Nanobody substitutions against the CipC-like antibiotic response protein

An arginine on a helix of the CipC-like antibiotic response protein from leotiomyceta stood out at the modelled binding site, where a salt bridge, hydrogen bonds and aromatic packing converged on it. The binder was a 118-residue nanobody (VHH). All structures and binding effects described here were computed, and none was measured.

Target sequence, possibly a single domain: MFGWDDAQQSHQEVYGQGGYDNQAKFSHELIGGAAAFEGMKLFEDRQRSEGKPVSHQFAKELLAGFVGGEVDKLAETKGMDAWDAEQAKRKGKQQAENMYDQHYDGMDQYNPNQRDQPNFNY

Starting nanobody: QVQLVESGGGLVQAGGSLRLSCAASRSTSDIFLMGWYRQAPGKQRELVADIFSSGSIIYADSVKGRFTIARDNAKNTAYLQMNSLKPEDTAVYYCNAYDRSGTDPWLWGQGTQVTVSS

The predicted pose of the binder on its target:
Amino acid sequence: MFGWDDAQQSHQEVYGQGGYDNQAKFSHELIGGAAAFEGMKLFEDRQRSEGKPVSHQFAKELLAGFVGGEVDKLAETKGMDAWDAEQAKRKGKQQAENMYDQHYDGMDQYNPNQRDQPNFNY
Amino acid sequence: QVQLVESGGGLVQAGGSLRLSCAASRSTSDIFLMGWYRQAPGKQRELVADIFSSGSIIYADSVKGRFTIARDNAKNTAYLQMNSLKPEDTAVYYCNAYDRSGTDPWLWGQGTQVTVSS
């Protein structure tokens, strides 16, 4: 089960030095993990600017939307076919949900006023 | 700088319908996400619906089955069709977007009032 450390490593590989046009090699876990990290960052930016609590289920649906959109961007850049993009989405959404559960463990709902955002710096 | 312009609000009887529009000022922007929030008097702003450039759509539970969000990517315009309106839907509706091409990528409209009379 992939979590925060795997997502950070994938993000660094894809958005750091690996964010180029050459698509010689990728894995669904690499693309999914990079998108999970970036998607989580975008989700937190948006949801914390408003500050209103939402249910965990609703938060996870939003998070999945951000991750899926980020996979589509990466898939276009890497020239991935629809099947590979769909597999990367499945992996990225599951990984983002695991990351969410790890960070928001013990809370009754997503409440940005009661828990600091994850650390996205590396 | 891209700006968001909402339109389509107004006064409507309960059970009625309204259609909101939100247009980005430039069609060449890379708008990843468009959506709607609403704020009723004395309440916190709440998310109503989101639509991503991928076509993925999210609705708040309070509006599922009654509201429909759609998007014209060529015009960078989102539409919110609001059916079976209730007095509880009375609020200022704000368009929100994420523009990947912008220095300040999160964008907000000025809001449009929707009032549903009982």

Numbering runs sequentially along each chain, without an antibody scheme. The arginine was target Arg46, met by nanobody Tyr37, Asp50, Asn96 and Trp106. The rest of the mostly helical site included hydrophobic Leu42, Phe58, Leu62 and Phe66, several glycines and a number of charged residues. Each candidate made one nanobody substitution in the best design so far and was compared with that design.

The substitution p.Trp106Leu, in CDR3, made the modelled interaction far weaker. Tryptophan had packed against target Asp45, Arg46 and Phe66, whereas leucine reached only Arg46. A new contact between nanobody Ser54 and target Asp72 did not compensate. The smaller side chain probably could not span the surface that the broad indole ring had covered.

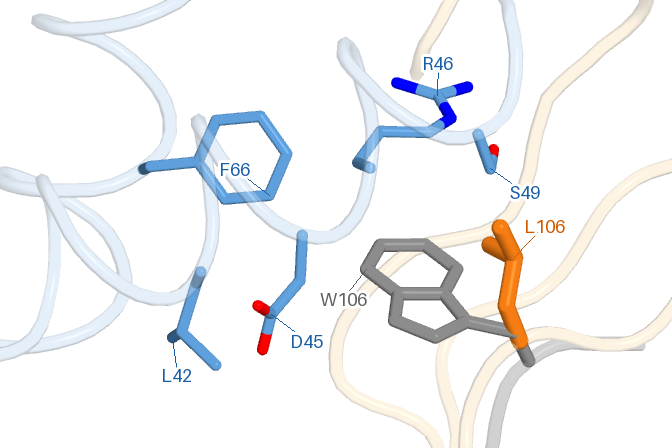
Close-up of p.Trp106Leu with target Asp45, Arg46 and Phe66, showing the old side chain in gray, the new one in orange and target residues in blue. In every panel, a dashed line is a polar contact in that particular model; the text follows the consensus of the predictions, so the two can differ.

With p.Phe52Met, in CDR2, the candidate ranked much lower. Phenylalanine had rested on target Gly65 and Phe66, but the pose shifted and methionine lay against Phe58, Glu61 and Leu62. Nanobody Phe32 picked up target Gly65, while nanobody Glu46 and Leu47 lost target Lys52 and Leu62, respectively. Glycine leaves a helix surface exposed, and a flat ring may have suited that surface better than a flexible chain.

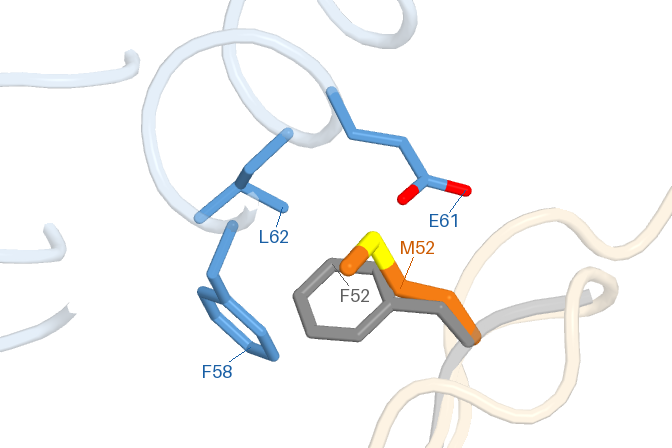
The p.Phe52Met site with target Phe58, Glu61 and Leu62, the old binder superimposed on the new pose.

Predicted affinity fell steeply with p.Asn96Trp, in CDR3. Asparagine had formed a hydrogen bond to target Arg46, and with tryptophan the complex could not be modelled reliably. The bulky ring removed a hydrogen-bond acceptor and probably crowded the space around the arginine.

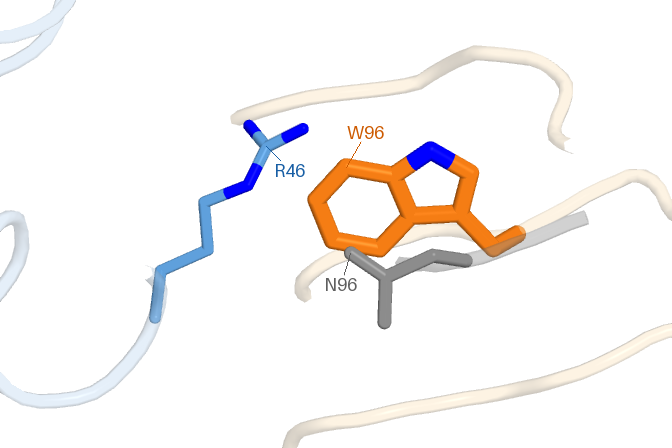
The substitution p.Asn96Trp shown with target Arg46.

The candidate carrying p.Ile58Val, in CDR2, ranked higher and became the best design so far. Valine packed against target Phe58, Glu61 and Leu62, just as isoleucine had, so the contacts did not explain the gain. One possibility was that a side chain shorter by one carbon, but still hydrophobic, sat more comfortably against the helix.

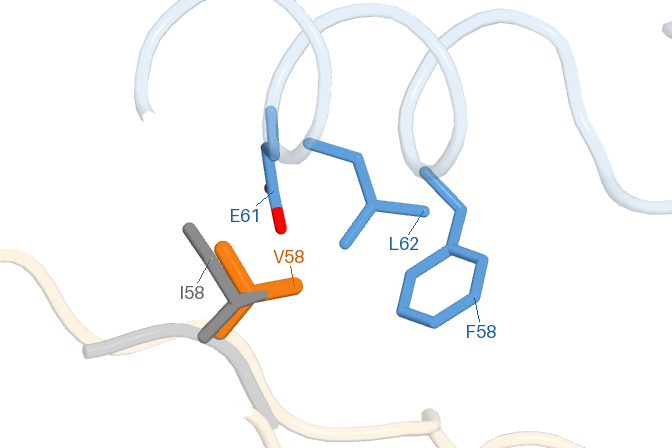
Close-up of p.Ile58Val beside target Phe58, Glu61 and Leu62.

On the Val58 background, p.Trp106Phe weakened the modelled interaction. Tryptophan in this design touched target Arg46 and Phe66, and phenylalanine kept only Arg46. The loss was milder than with leucine, suggesting that an aromatic face helped but a single ring lacked the necessary reach.

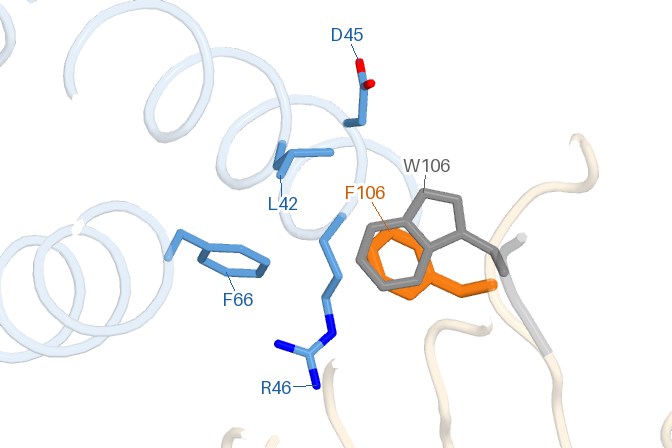
The p.Trp106Phe site with target Leu42, Asp45, Arg46 and Phe66.

Another CDR3 substitution, p.Tyr98Trp, lowered predicted affinity. Both rings packed on target Leu42, so the larger one found no additional partner, and the distant nanobody Glu46 stopped packing against target Lys52. The extra bulk may have nudged the nanobody, although the local contacts offered no clear explanation.

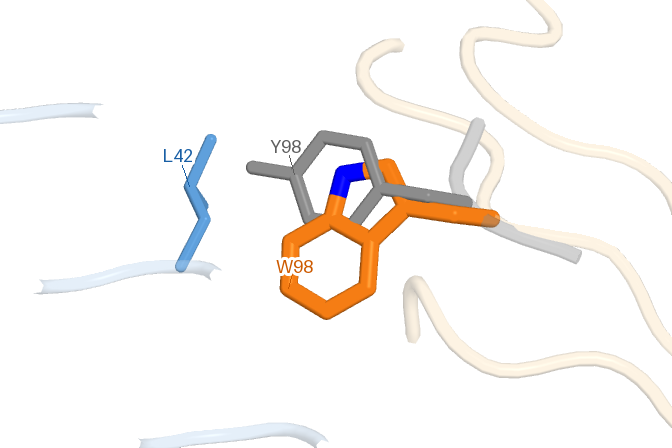
The substitution p.Tyr98Trp next to target Leu42.

The modelled interaction grew stronger with p.Ser54Asn, in CDR2. Serine had only grazed target Asp72, whereas asparagine packed against it and formed a hydrogen bond. The longer side chain probably brought an amide donor within reach of the carboxylate. This candidate, with both Val58 and Asn54, became the best design so far.

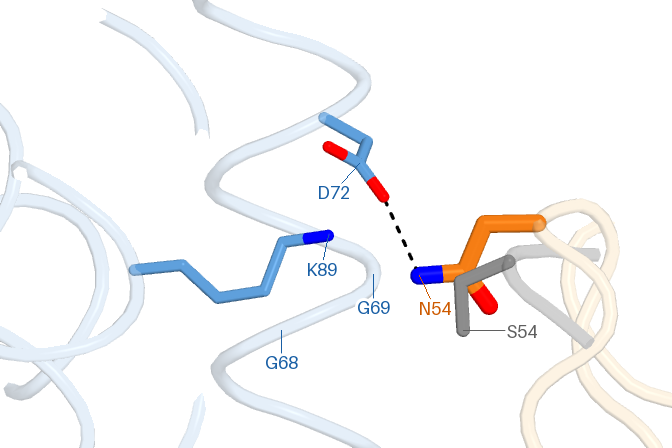
Close-up of p.Ser54Asn with target Gly68, Gly69, Asp72 and Lys89.

The CDR2 substitution p.Asp50Glu ranked lower. Aspartate and glutamate each formed a salt bridge with target Arg46, so charge pairing did not account for the difference. Glutamate's extra methylene may have been awkward to fit among the other side chains gathered around the arginine.

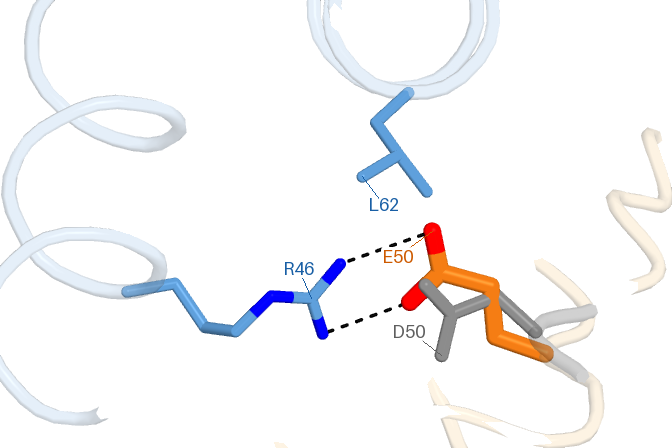
The p.Asp50Glu site with target Arg46 and Leu62.

For p.Tyr98Arg, predicted affinity dropped sharply. Tyrosine had packed on target Leu42, which arginine scarcely reached. Nearby, nanobody Arg100 gave up a salt bridge with target Glu70, gaining one with Glu76 and a backbone hydrogen bond to Lys73. Together with the milder tryptophan result, this suggested that the leucine was best covered by an uncharged ring of moderate size.

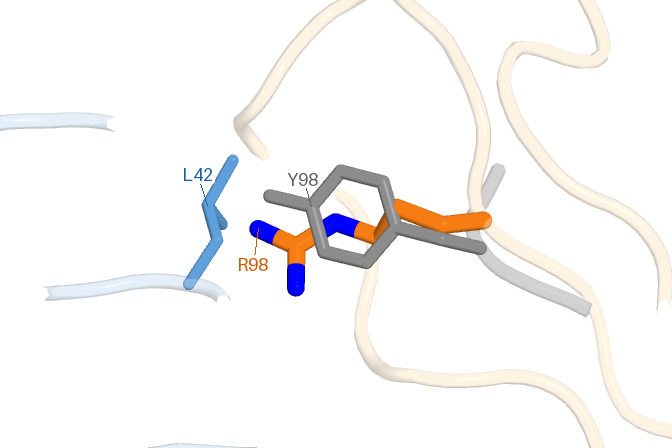
The substitution p.Tyr98Arg shown with target Leu42.

The candidate with p.Phe52His ranked far lower. The phenylalanine packing on target Gly65 and Phe66 gave way to a model with no dependable binding arrangement. Histidine is flat but smaller and more polar, so this patch appeared to need a hydrophobic side chain as well as a ring.

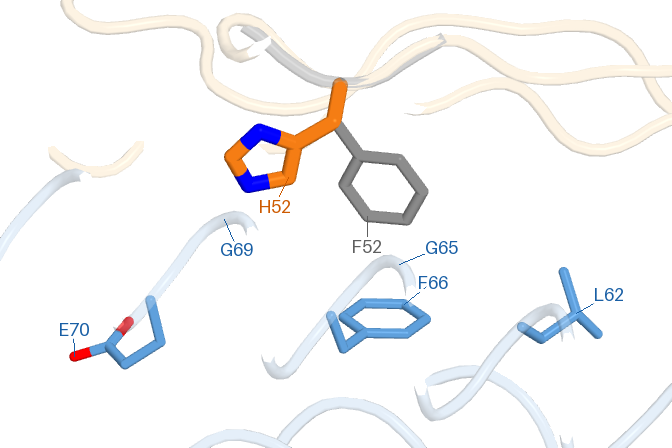
The p.Phe52His variant laid onto the earlier design's pose, with target Leu62, Gly65, Phe66 and Gly69.

Predicted affinity was essentially unchanged by p.Arg100Lys, in CDR3. Like arginine, lysine formed a salt bridge with target Glu70 and packed on Lys73, and nanobody Phe32 gained contacts with both. Either long, positively charged side chain seemed adequate. The best design so far kept Arg100.

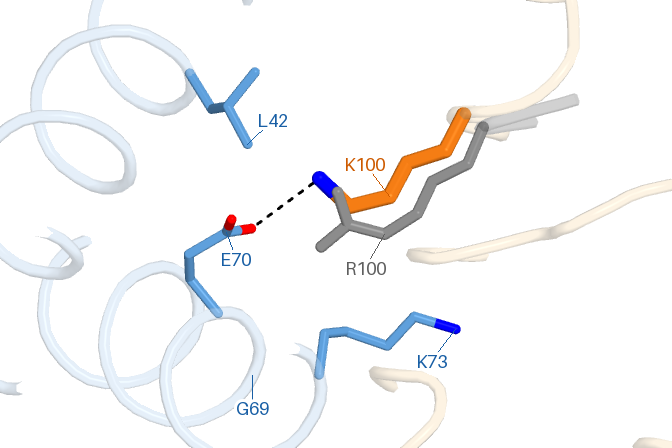
Close-up of p.Arg100Lys with target Gly69, Glu70 and Lys73.

In CDR1, p.Phe32Ser gave a weaker modelled interaction. Phenylalanine had covered target Phe66 and Gly69, while serine made no lasting contact with the target. The salt bridge from nanobody Arg100 to target Glu70 also disappeared, so the ring may have supported the neighbouring CDR3 loop as well as covering the helix.

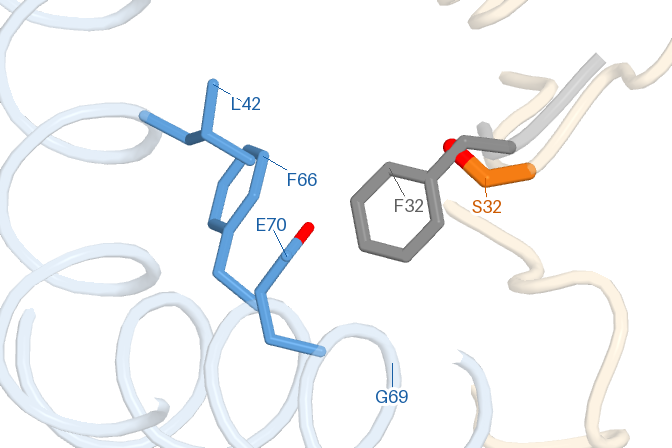
The p.Phe32Ser site with target Phe66, Gly69 and Glu70.

A large fall in predicted affinity followed p.Asp50Trp. Aspartate had paired with target Arg46, and the tryptophan candidate had no trustworthy pose. Removing the charge and adding bulk could both have contributed. With the glutamate result, this pointed to a short acidic side chain as the best fit.

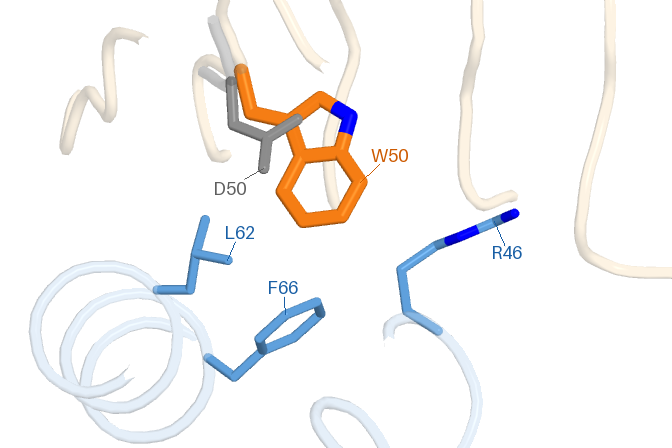
The substitution p.Asp50Trp with target Arg46, Leu62 and Phe66.

The substitution p.Trp106Tyr ranked below the best design so far. Tyrosine packed on target Asp45 and Arg46 and hydrogen-bonded to the target backbone at Leu42 and Arg46, while nanobody Phe32 gained contacts with target Leu42 and Glu70. However, tryptophan's contact with target Phe66 was gone, as it had been with leucine and phenylalanine. The added polar bonds apparently could not replace that packing.

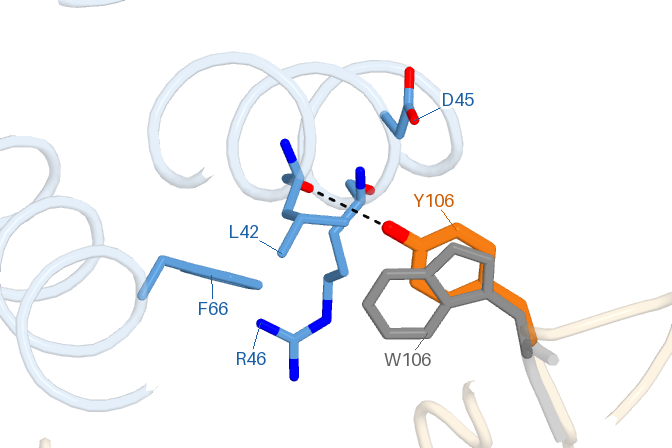
Close-up of p.Trp106Tyr with target Leu42, Asp45, Arg46 and Phe66.

With p.Val58Thr, the modelled interaction became much weaker. Valine had packed on target Phe58, Glu61 and Leu62, and threonine yielded no reliable pose. The two have nearly the same shape, but threonine has a hydroxyl in place of a methyl. Burying that polar group against a largely hydrophobic patch was the likely cost, consistent with both valine and isoleucine packing there.

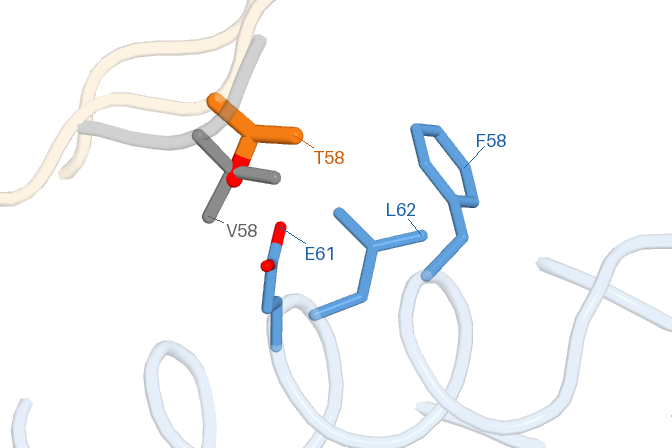
The p.Val58Thr site with target Phe58, Glu61 and Leu62.

Predicted affinity fell a long way with p.Trp106Arg. Tryptophan had bridged target Arg46 and Phe66, whereas the arginine candidate could not be placed on the target with confidence. It had lost the aromatic surface and probably also put a positive charge beside the target's own arginine.

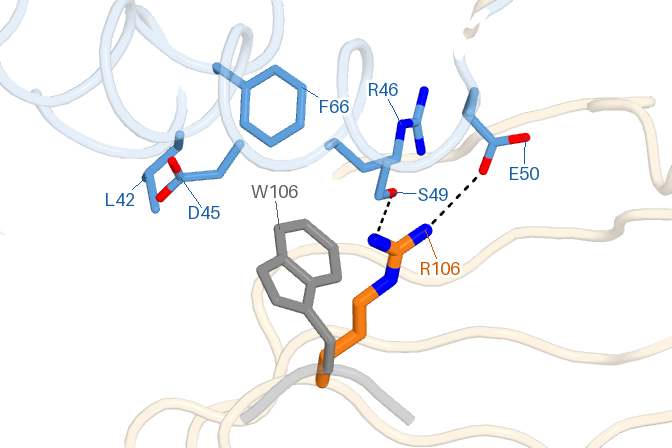
The substitution p.Trp106Arg among target Asp45, Arg46, Glu50 and Phe66.

The p.Phe52Leu candidate ranked much lower. The nanobody took a different pose, with leucine against target Phe58, Glu61 and Leu62 instead of phenylalanine's partners, Gly65 and Phe66. Methionine had moved in the same way, and polar histidine had given no reliable pose. Phenylalanine's combination of flatness and hydrophobicity therefore seemed to hold the original arrangement in place.

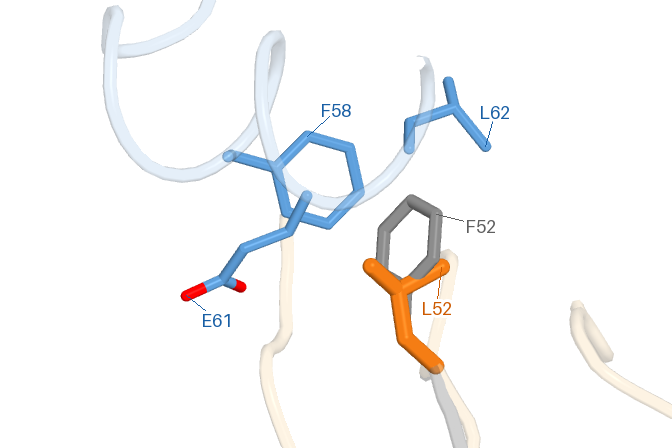
The p.Phe52Leu site with target Phe58, Glu61 and Leu62, the old binder laid onto the new pose.

The best design overall carried p.Ser54Asn and p.Ile58Val. It ranked far higher than the starting nanobody, and its interface was predicted with confidence.

Final nanobody: QVQLVESGGGLVQAGGSLRLSCAASRSTSDIFLMGWYRQAPGKQRELVADIFSNGSIVYADSVKGRFTIARDNAKNTAYLQMNSLKPEDTAVYYCNAYDRSGTDPWLWGQGTQVTVSS

Its model also showed salt bridges from nanobody Asp30 to target Lys73 and from nanobody Lys64 to target Glu61, while the starting one from nanobody Arg45 to target Glu50 was absent. None of these positions was substituted, so their contributions remained untested.

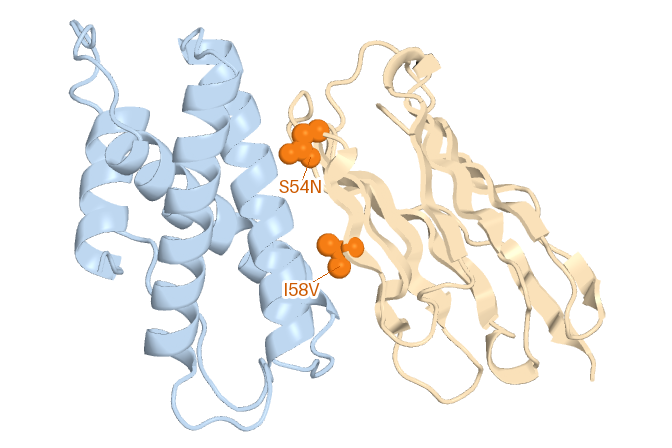
The whole final complex, with the target in pale blue, the binder in pale orange and the side chains that differ from the start as orange spheres.

The predictions favored a binder that met target Arg46 with compact polar partners, a short acid at nanobody position 50 and a small amide at 96, together with tryptophan at 106 to reach across to target Phe66. They favored phenylalanines at nanobody positions 32 and 52 over target Gly65, Phe66 and Gly69, and tyrosine at 98 against target Leu42. Small, hydrophobic valine at nanobody position 58 suited target Phe58 and Leu62. Among the target's acids, Asp72 was better served by asparagine than serine at nanobody position 54, and Glu70 accepted either arginine or lysine at 100.

The changes to avoid, by the same predictions, were extra bulk at nanobody positions 50, 96 and 98, a polar group at 58, positive charge at 98 or 106, and smaller or non-aromatic replacements for the rings at 32, 52 and 106, all of which covered target Phe66.